Swaps in a minibinder against a PAS domain S-box protein

The binder covered a patch of loops and short helices on a PAS domain S-box protein from Methanomicrobiales, where a hydrophobic spot lay beside exposed backbone and several charged side chains. All structures and binding effects here were computed, and none was measured.

The target, possibly one domain of the protein: MKPKMEGYCEEIINFLPDATFVIDLDGKVIAWNHALENITGVTASQMLGKGNYAYAIPFYGERKPMLSNLILLPDEEIEKRYNHINRDGDTLVVDIFIPSFGKDGTYFWAKASPLYDPGGNVVGAIETIRDITDRVKAENEIKKNCSTFGGDY

The starting 74-residue binder: SRFRGMTVVELVRYMKQHAKEPEERLQAAIEYYRQNPDLTPEEKAQVIDIAVFYVEILIGDEERARRVVAELLQ

In silico complex, binder last:
């Protein structure tokens, strides 16, 4: 029985400006905010209860684990797959490029954390996604300029 | 012939830009599959998964959606 938390969870998630979804331990969607509806064209009512990596289809055109799935794996499995992922406590953070967004693809910053019950048991995961294309472009301009002076002289 | 020679990435981009309803996205996936007979087995599976997703959100049952898509793409 979870009617109270569902109502408040929906309002909180929809207040967030960044695209956000929540999955349970079976990988089924239990929250899908307005920002995520806007960038995917898939509504919360269409996505809620969907599993089997369905939420990856609008992003990649394939069913595959996303960061929220990975945070639910044992640490050894996470480290094998994502040596380049930054950890901040029990949070995973990664920069990803998704070619299917926008004219030339889009760079996203993604962050996922476990959700805990009052007893400290993991009951799901939350993932948020933010467009960082302007940041990446600025960083690449800096690297381009610095590489012009990169030789020993 | 609109979809001939597109990559699957380009198909997904097309859907986000030009096909707003699930039915339109399903139709695009079906036409793409039919217009590109030389897809690899992996690419075919990927397009099938896309089509299945858009049927699944319309009818609510992934297993039924897979059977429907299998018939549509024969």
């Amino acid at each position: 029985m979870k009617p109270k938390m569902e109502g408040y969870c929906e309002e909180i998630i929809n207040f967030l400006p960044d695209a956000t979804f929540v999955i349970d331990l079976d990988g089924k969607v239990i929250a899908w905010n307005h920002a995520l509806e806007n960038i995917t064209g898939v509504t919360a009512s269409q996505m809620l209860g969907k599993g089997n990596y369905a939420y990856a289809i609008p992003f990649y055109g394939e069913r595959k684990p996303m960061l929220s799935n990975l945070i639910l794996l044992p640490d050894e499995e996470i480290e094998k797959r994502y040596n380049h992922i930054n950890r901040d406590g029990d949070t995973l953070v990664v920069d990803i490029f998704i070619p299917s967004f926008g004219k030339d693809g889009t760079y996203f910053w993604a962050k996922a954390s476990p959700l805990y019950d009052p007893g400290g048991n993991v009951v799901g995961a939350i993932e948020t996604i933010r467009d960082i294309t302007d940041r990446v472009k600025a960083e690449n301009e800096i690297k381009k300029n610095c590489s012009t002076f990169g030789g020993d002289y | 012939s609109r979809f001939r020679g597109m990559t699957v990435v380009e198909l997904v981009r097309y859907m986000k830009q030009h096909a707003k309803e699930p039915e339109e996205r399903l139709q695009a996936a079906i036409e793409y599959y039919r217009q590109n007979p030389d897809l690899t087995p992996e690419e075919k599976a990927q397009v099938i998964d896309i089509a299945v997703f858009y049927v699944e959100i319309l009818i609510g049952d992934e297993e039924r959606a897979r059977r429907v898509v299998a018939e549509l793409l024969q």

The binder's first helix lay along the target's loop from Pro99 to Gly102. Its third helix faced the target's Val42, Met47, Ala54, Ile57, Pro58 and Gly61, and its fourth reached the target's Asn52 and Arg63.

The first candidate, K16L+I50K, seemed to hurt predicted binding badly. Binder Lys16, in the first helix, had hydrogen-bonded to the target's Ser100 and Pro58 backbone, while binder Ile50, in the third, rested on target Gly61. The variant could not be placed reliably. Leucine cannot make those side-chain bonds and lysine brings charge to a nonpolar contact, so either swap could have been responsible.

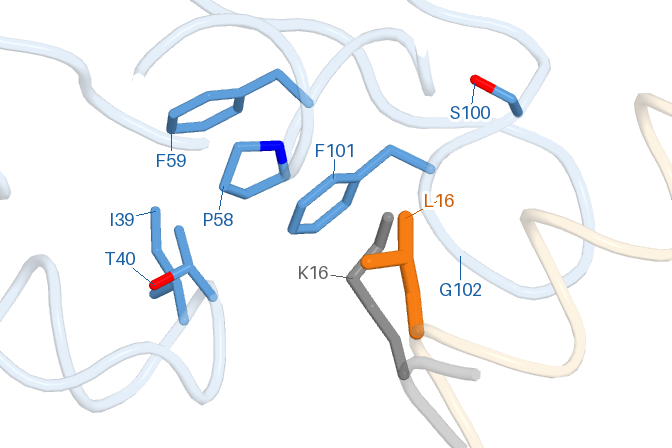
K16L near target Pro58, Ser100 and Phe101, with the old side chain gray, the new one orange and target residues blue. Dashes in these pictures mark polar contacts in a single prediction; the text follows the consensus of the predictions, so the two can differ.

The E62Q variant looked like a far worse binder in the model than the starting design. Binder Glu62, in the fourth helix, had formed a hydrogen bond with target Asn52 and a salt bridge with target Arg63. With glutamine, no dependable pose emerged. The two side chains are similar in size, which suggested that the negative charge mattered, perhaps because binder Arg66 also lay near that target arginine.

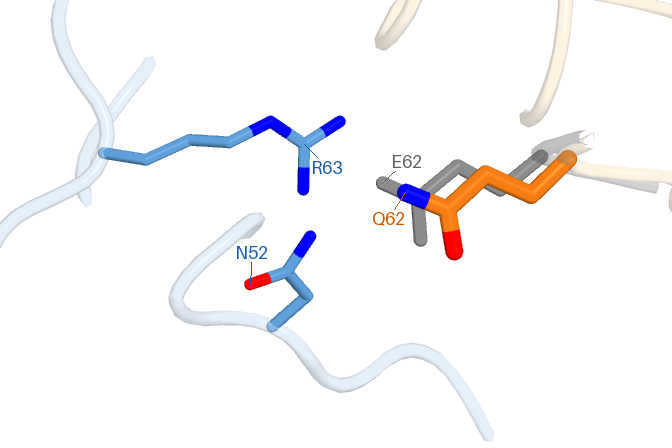
E62Q laid onto the earlier pose, beside target Asn52 and Arg63.

The affinity of I50V+F53W was estimated to be much lower than the starting design's. Binder Phe53, in the third helix, had nestled among the target's Val42, Met47, Ala54, Ile57 and Pro58. The variant's position was uncertain. Tryptophan may have been too bulky there, or valine too short to cover target Gly61.

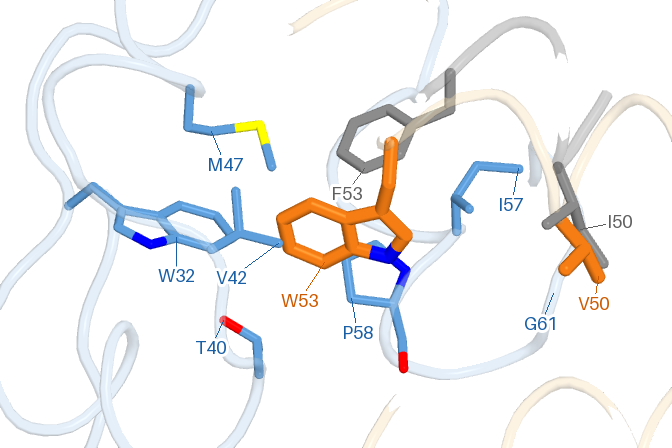
F53W and I50V laid onto the earlier pose, near target Val42, Met47, Pro58 and Gly61.

For K16N, the predicted outcome was a gain of affinity. Binder Asn16 kept lysine's contacts with the target's Pro58 backbone and Phe101, and now bonded to the backbone of Ser100. A short amide plausibly suited exposed backbone better than a long, flexible lysine. Binder Pro22 and Ile57 gained contacts with target Gly41 and Val42, respectively, although binder Glu56 lost its salt bridge to target Arg63 and binder Glu62 its bond to target Asn52. This became the best design so far.

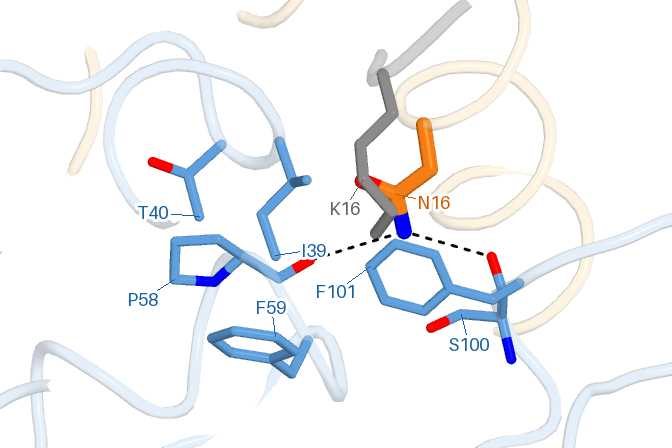
K16N beside target Pro58, Ser100 and Phe101.

F53R seemed to diminish predicted affinity sharply. It put a charged side chain where the binder's ring had met the target's hydrophobic spot, and the complex no longer had a trustworthy arrangement. As a lone swap, it suggested that this spot favored a nonpolar partner.

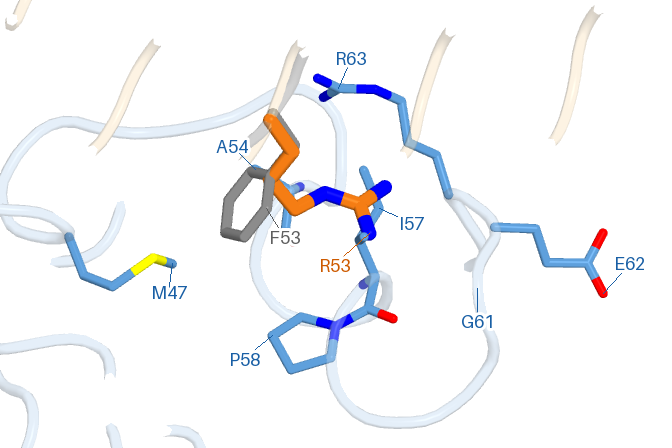
F53R laid onto the earlier pose, near target Met47, Ala54, Ile57 and Pro58.

V9I+F53E+E56R was predicted to bind much less avidly than the best design so far. Binder Val9 had touched target Pro99, and binder Glu56 had leaned on target Lys50. No convincing pose remained. Glutamate in the hydrophobic spot and arginine beside a lysine both looked unfavorable, though their effects could not be separated.

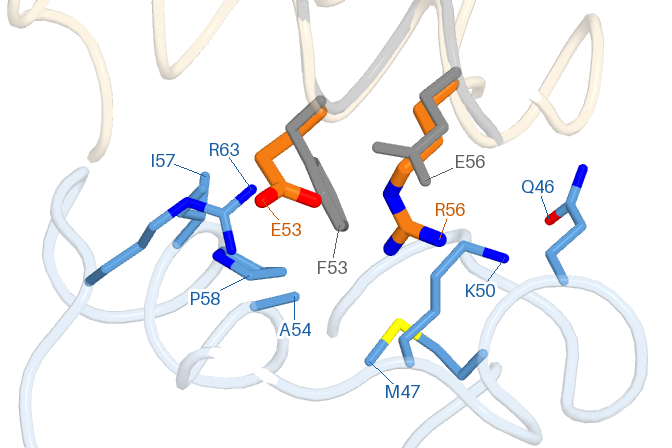
F53E and E56R laid onto the earlier pose, near target Met47, Lys50 and Arg63.

The D49E+F53I change seemed to hurt modelled binding severely. Binder Asp49, in the third helix, had only grazed target Ile57, and the variant could not be located with confidence. Isoleucine kept position 53 hydrophobic but lacked the broad, flat ring, so shape may have mattered too, unless the longer acid was at fault.

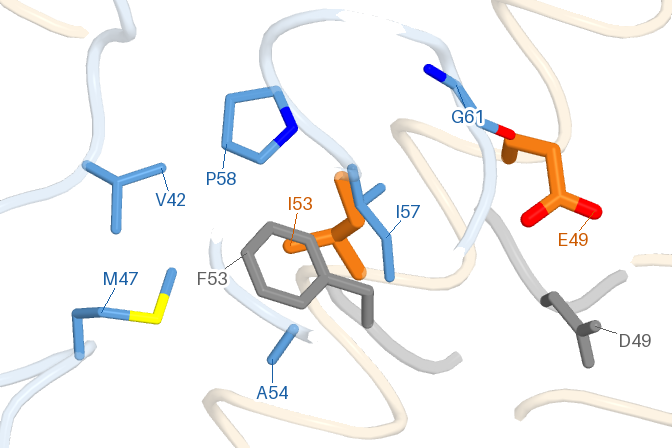
F53I and D49E near target Val42, Met47, Ile57 and Pro58.

V12L+Q46V+F53L looked like a much weaker binder in the prediction. Binder Val12 had touched target Ser100, and binder Gln46 had hydrogen-bonded to the backbone of target Gly61. The placement was again unreliable. Valine could not supply glutamine's bond, and leucine may have underfilled the space left by the ring.

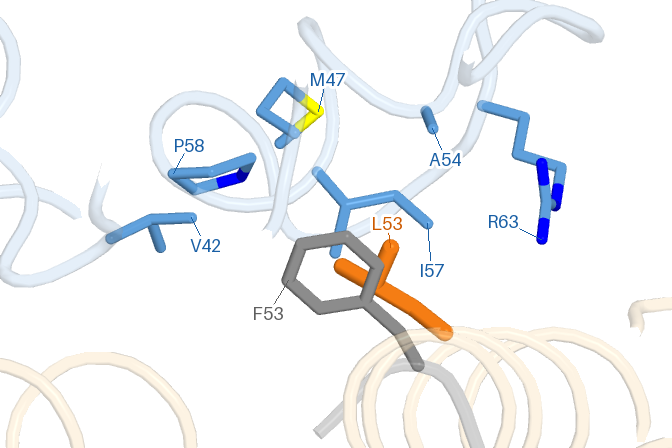
F53L among target Val42, Met47, Ala54 and Pro58.

The affinity of V12L+L58V was estimated to be higher than that of the best design so far. Binder Leu12 kept valine's contact with target Ser100 and also reached Gly61, spanning two target loops. At the end of the third helix, where Leu58 had made no lasting contact, binder Val58 formed a backbone hydrogen bond with target Gln46. Binder Arg13 gained a bond to the backbone of target Asp104, and binder Asn16 traded target Pro58 and Phe101 for Gly102. Neither swap could be credited alone, and both were carried forward with K16N.

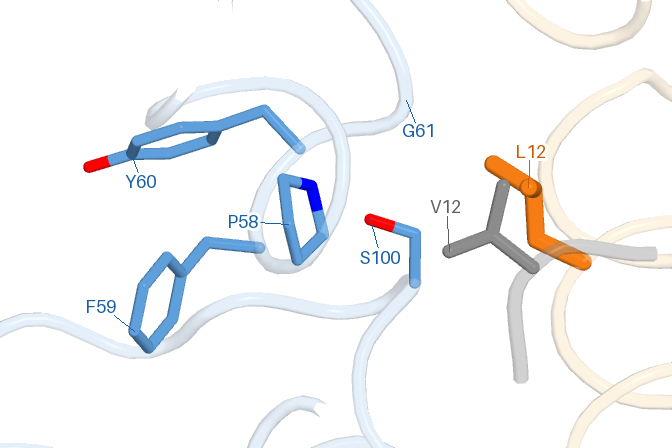
V12L beside target Tyr60, Gly61 and Ser100.

For V9N+R13Q+D49E, the prediction was a large loss of affinity. Binder Asn9 still touched target Pro99, and binder Glu49 gained a salt bridge to target Arg63. However, binder Arg13 had bonded to the backbone of target Pro99 and Asp104, whereas Gln13 bonded to that of Gly102 and Lys103. Binder Asn16 and Gln17 also lost contacts with this loop. Arginine's reach may have been worth more than the new salt bridge.

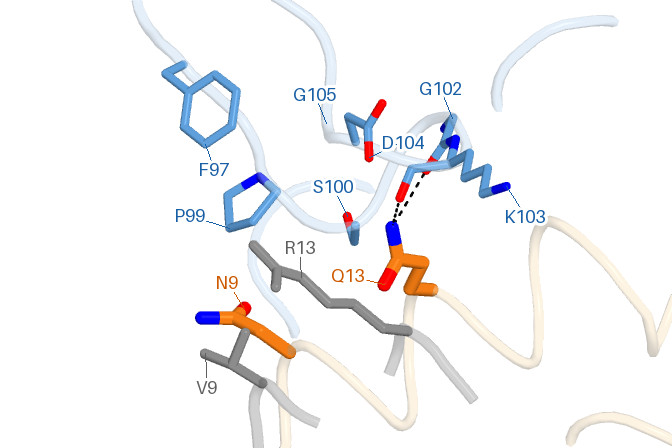
R13Q and V9N along target Pro99, Gly102, Lys103 and Asp104.

L12T+N16G+D49W seemed to diminish computed affinity greatly. The binder moved to a different site, where its Trp49 lay among target residues including Met5, Tyr8 and Ile126. Binder Thr12 now met target Phe15, and binder Gly16 made almost no contact. Shrinking two loop-facing side chains while adding a large hydrophobic one may have encouraged the move.

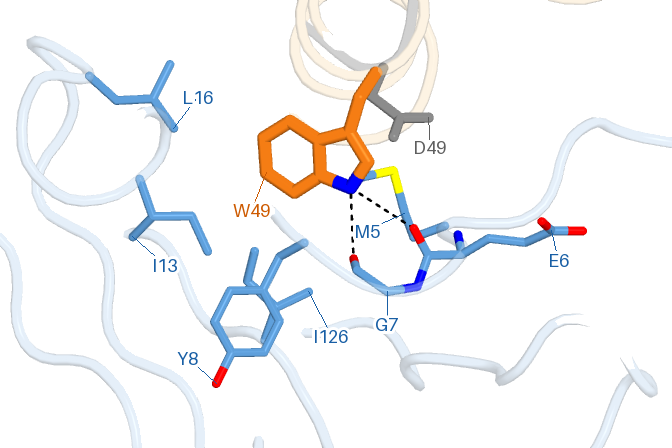
D49W near target Met5, Tyr8 and Ile126, with the old binder laid onto the new pose.

E24A+L26V+A29S was predicted to bind more avidly than the best design so far. All three positions lay in the binder's second helix and had no persistent contact with the target before or after, so contacts did not explain the gain. An effect on the binder's own fold was one possibility. All three swaps were kept.

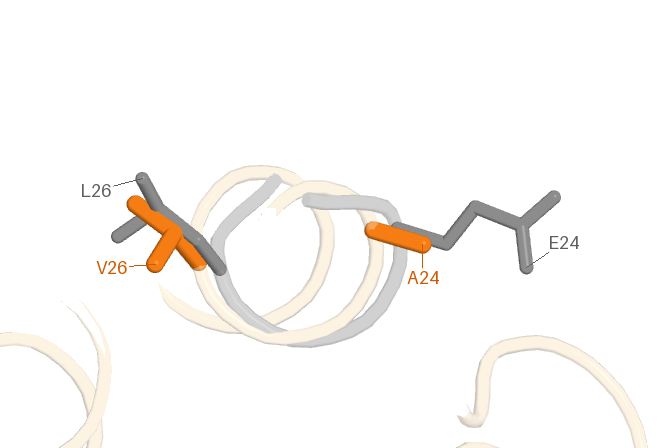
E24A and L26V, with no target residue close enough to draw.

The E71D change seemed to do essentially nothing to predicted binding. It shortened an acidic side chain in the binder's fourth helix, and neither version engaged the target. It was not kept.

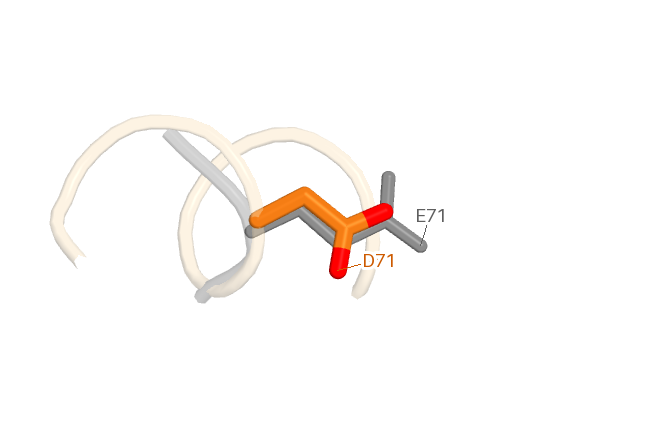
E71D, with no target residue within drawing range.

L12I+Q17E+V58L looked like a far poorer binder in the model. Binder Ile12 still touched target Gly61 and Ser100, but binder Glu17 met target Gly102 where Gln17 had bonded to the Lys103 backbone. Binder Val58 had touched target Val42 and bonded to target Gln46, whereas leucine merely brushed the latter. The pose shifted and binder Arg13 let go of target Lys103 and Asp104, so both ends of the interface may have suffered.

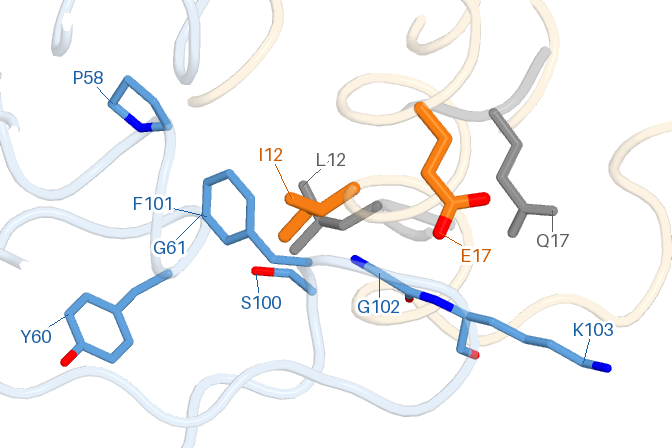
L12I and Q17E near target Gly61, Ser100, Gly102 and Lys103.

The affinity of I50M was estimated to be far below that of the best design so far. Binder Ile50 had sat against target Gly61, while methionine only skimmed it and target Ile57. Binder Asn16 also slipped off target Gly102. Glycine offers only backbone to lean on, and a stiff, branched side chain probably covered it better than a flexible one.

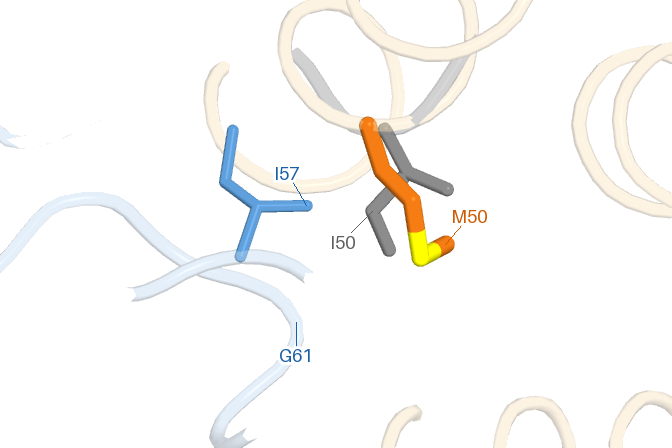
I50M beside target Ile57 and Gly61.

For H18Y+E42A, the predicted outcome was a loss of affinity. These positions, in the binder's first and third helices, had no regular contact with the target in either form, leaving the decline unexplained.

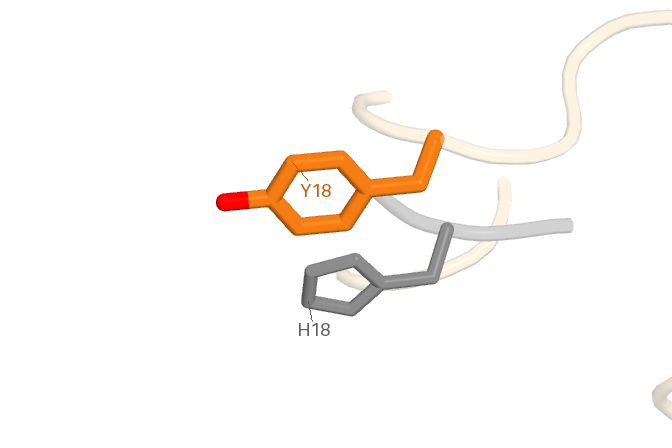
H18Y, with no target residue near enough to show.

R13E+F53V+I57V seemed to weaken modelled affinity drastically, and no credible pose was found. The swaps reversed the charge of binder Arg13, removed the ring of binder Phe53 and shortened binder Ile57, which had rested on target Gln46 and Lys50. Any of these could have contributed.

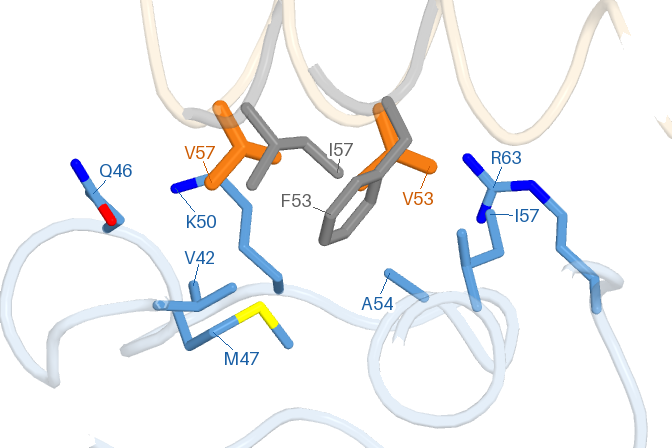
F53V and I57V laid onto the earlier pose, near target Val42, Gln46, Met47 and Lys50.

F53N+I57A was expected to bind far less avidly than the best design so far. Binder Asn53 retained only target Ile57 from the ring's partners and bonded to the backbone of target Gly61, while binder Ala57 scarcely reached the target. The pose shifted, loosening contacts of binder Leu12, Arg13 and Asn16. A new hydrogen bond apparently did not make up for the lost hydrophobic packing.

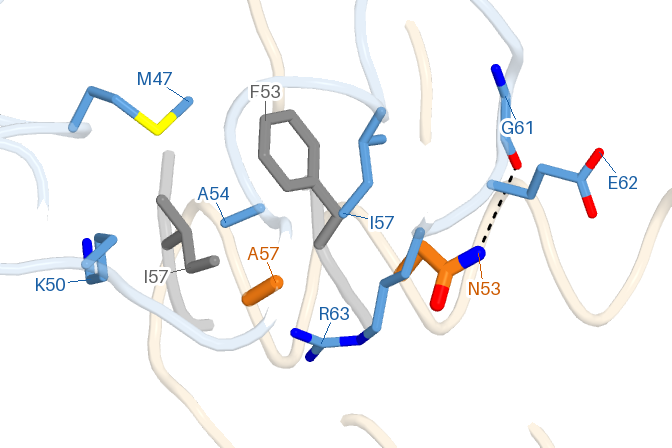
F53N and I57A near target Met47, Lys50, Ile57 and Gly61.

The best design overall carried V12L+K16N+E24A+L26V+A29S+L58V. It had a confidently modelled interface and was predicted to bind far better than the start.

Its sequence: SRFRGMTVVELLRYMNQHAKEPEARVQASIEYYRQNPDLTPEEKAQVIDIAVFYVEIVIGDEERARRVVAELLQ

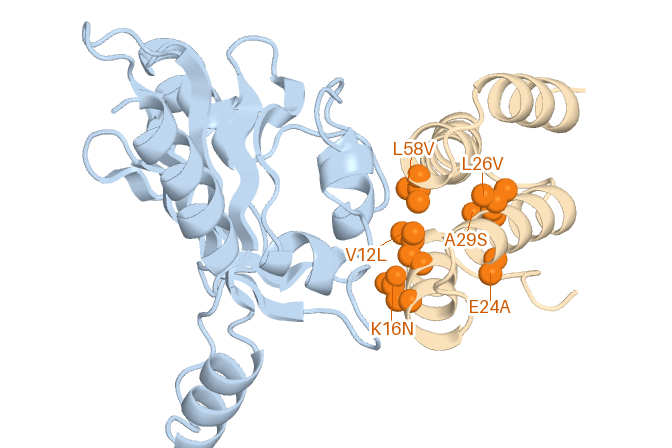
The final complex, with the target pale blue, the binder pale orange and side chains that differ from the start as orange spheres.

The predictions favored phenylalanine at binder position 53 for the target's hydrophobic spot, flanked by Ile50, Ile57 and Val58. Every candidate that replaced the ring fared much worse, though only arginine was tried alone. Around target Gly61, they favored branched hydrophobic side chains, binder Leu12 and Ile50, with binder Gln46 bonding to the backbone. Along the target's loop from Pro99 to Asp104, they favored binder side chains able to hydrogen-bond to backbone: a long Arg13, a short Asn16 and Gln17. They also favored an acid at binder position 62, although that was tested only in the starting design. They argued against charge or small side chains in the hydrophobic spot, methionine at binder position 50, and counting on a new polar contact to offset lost ones.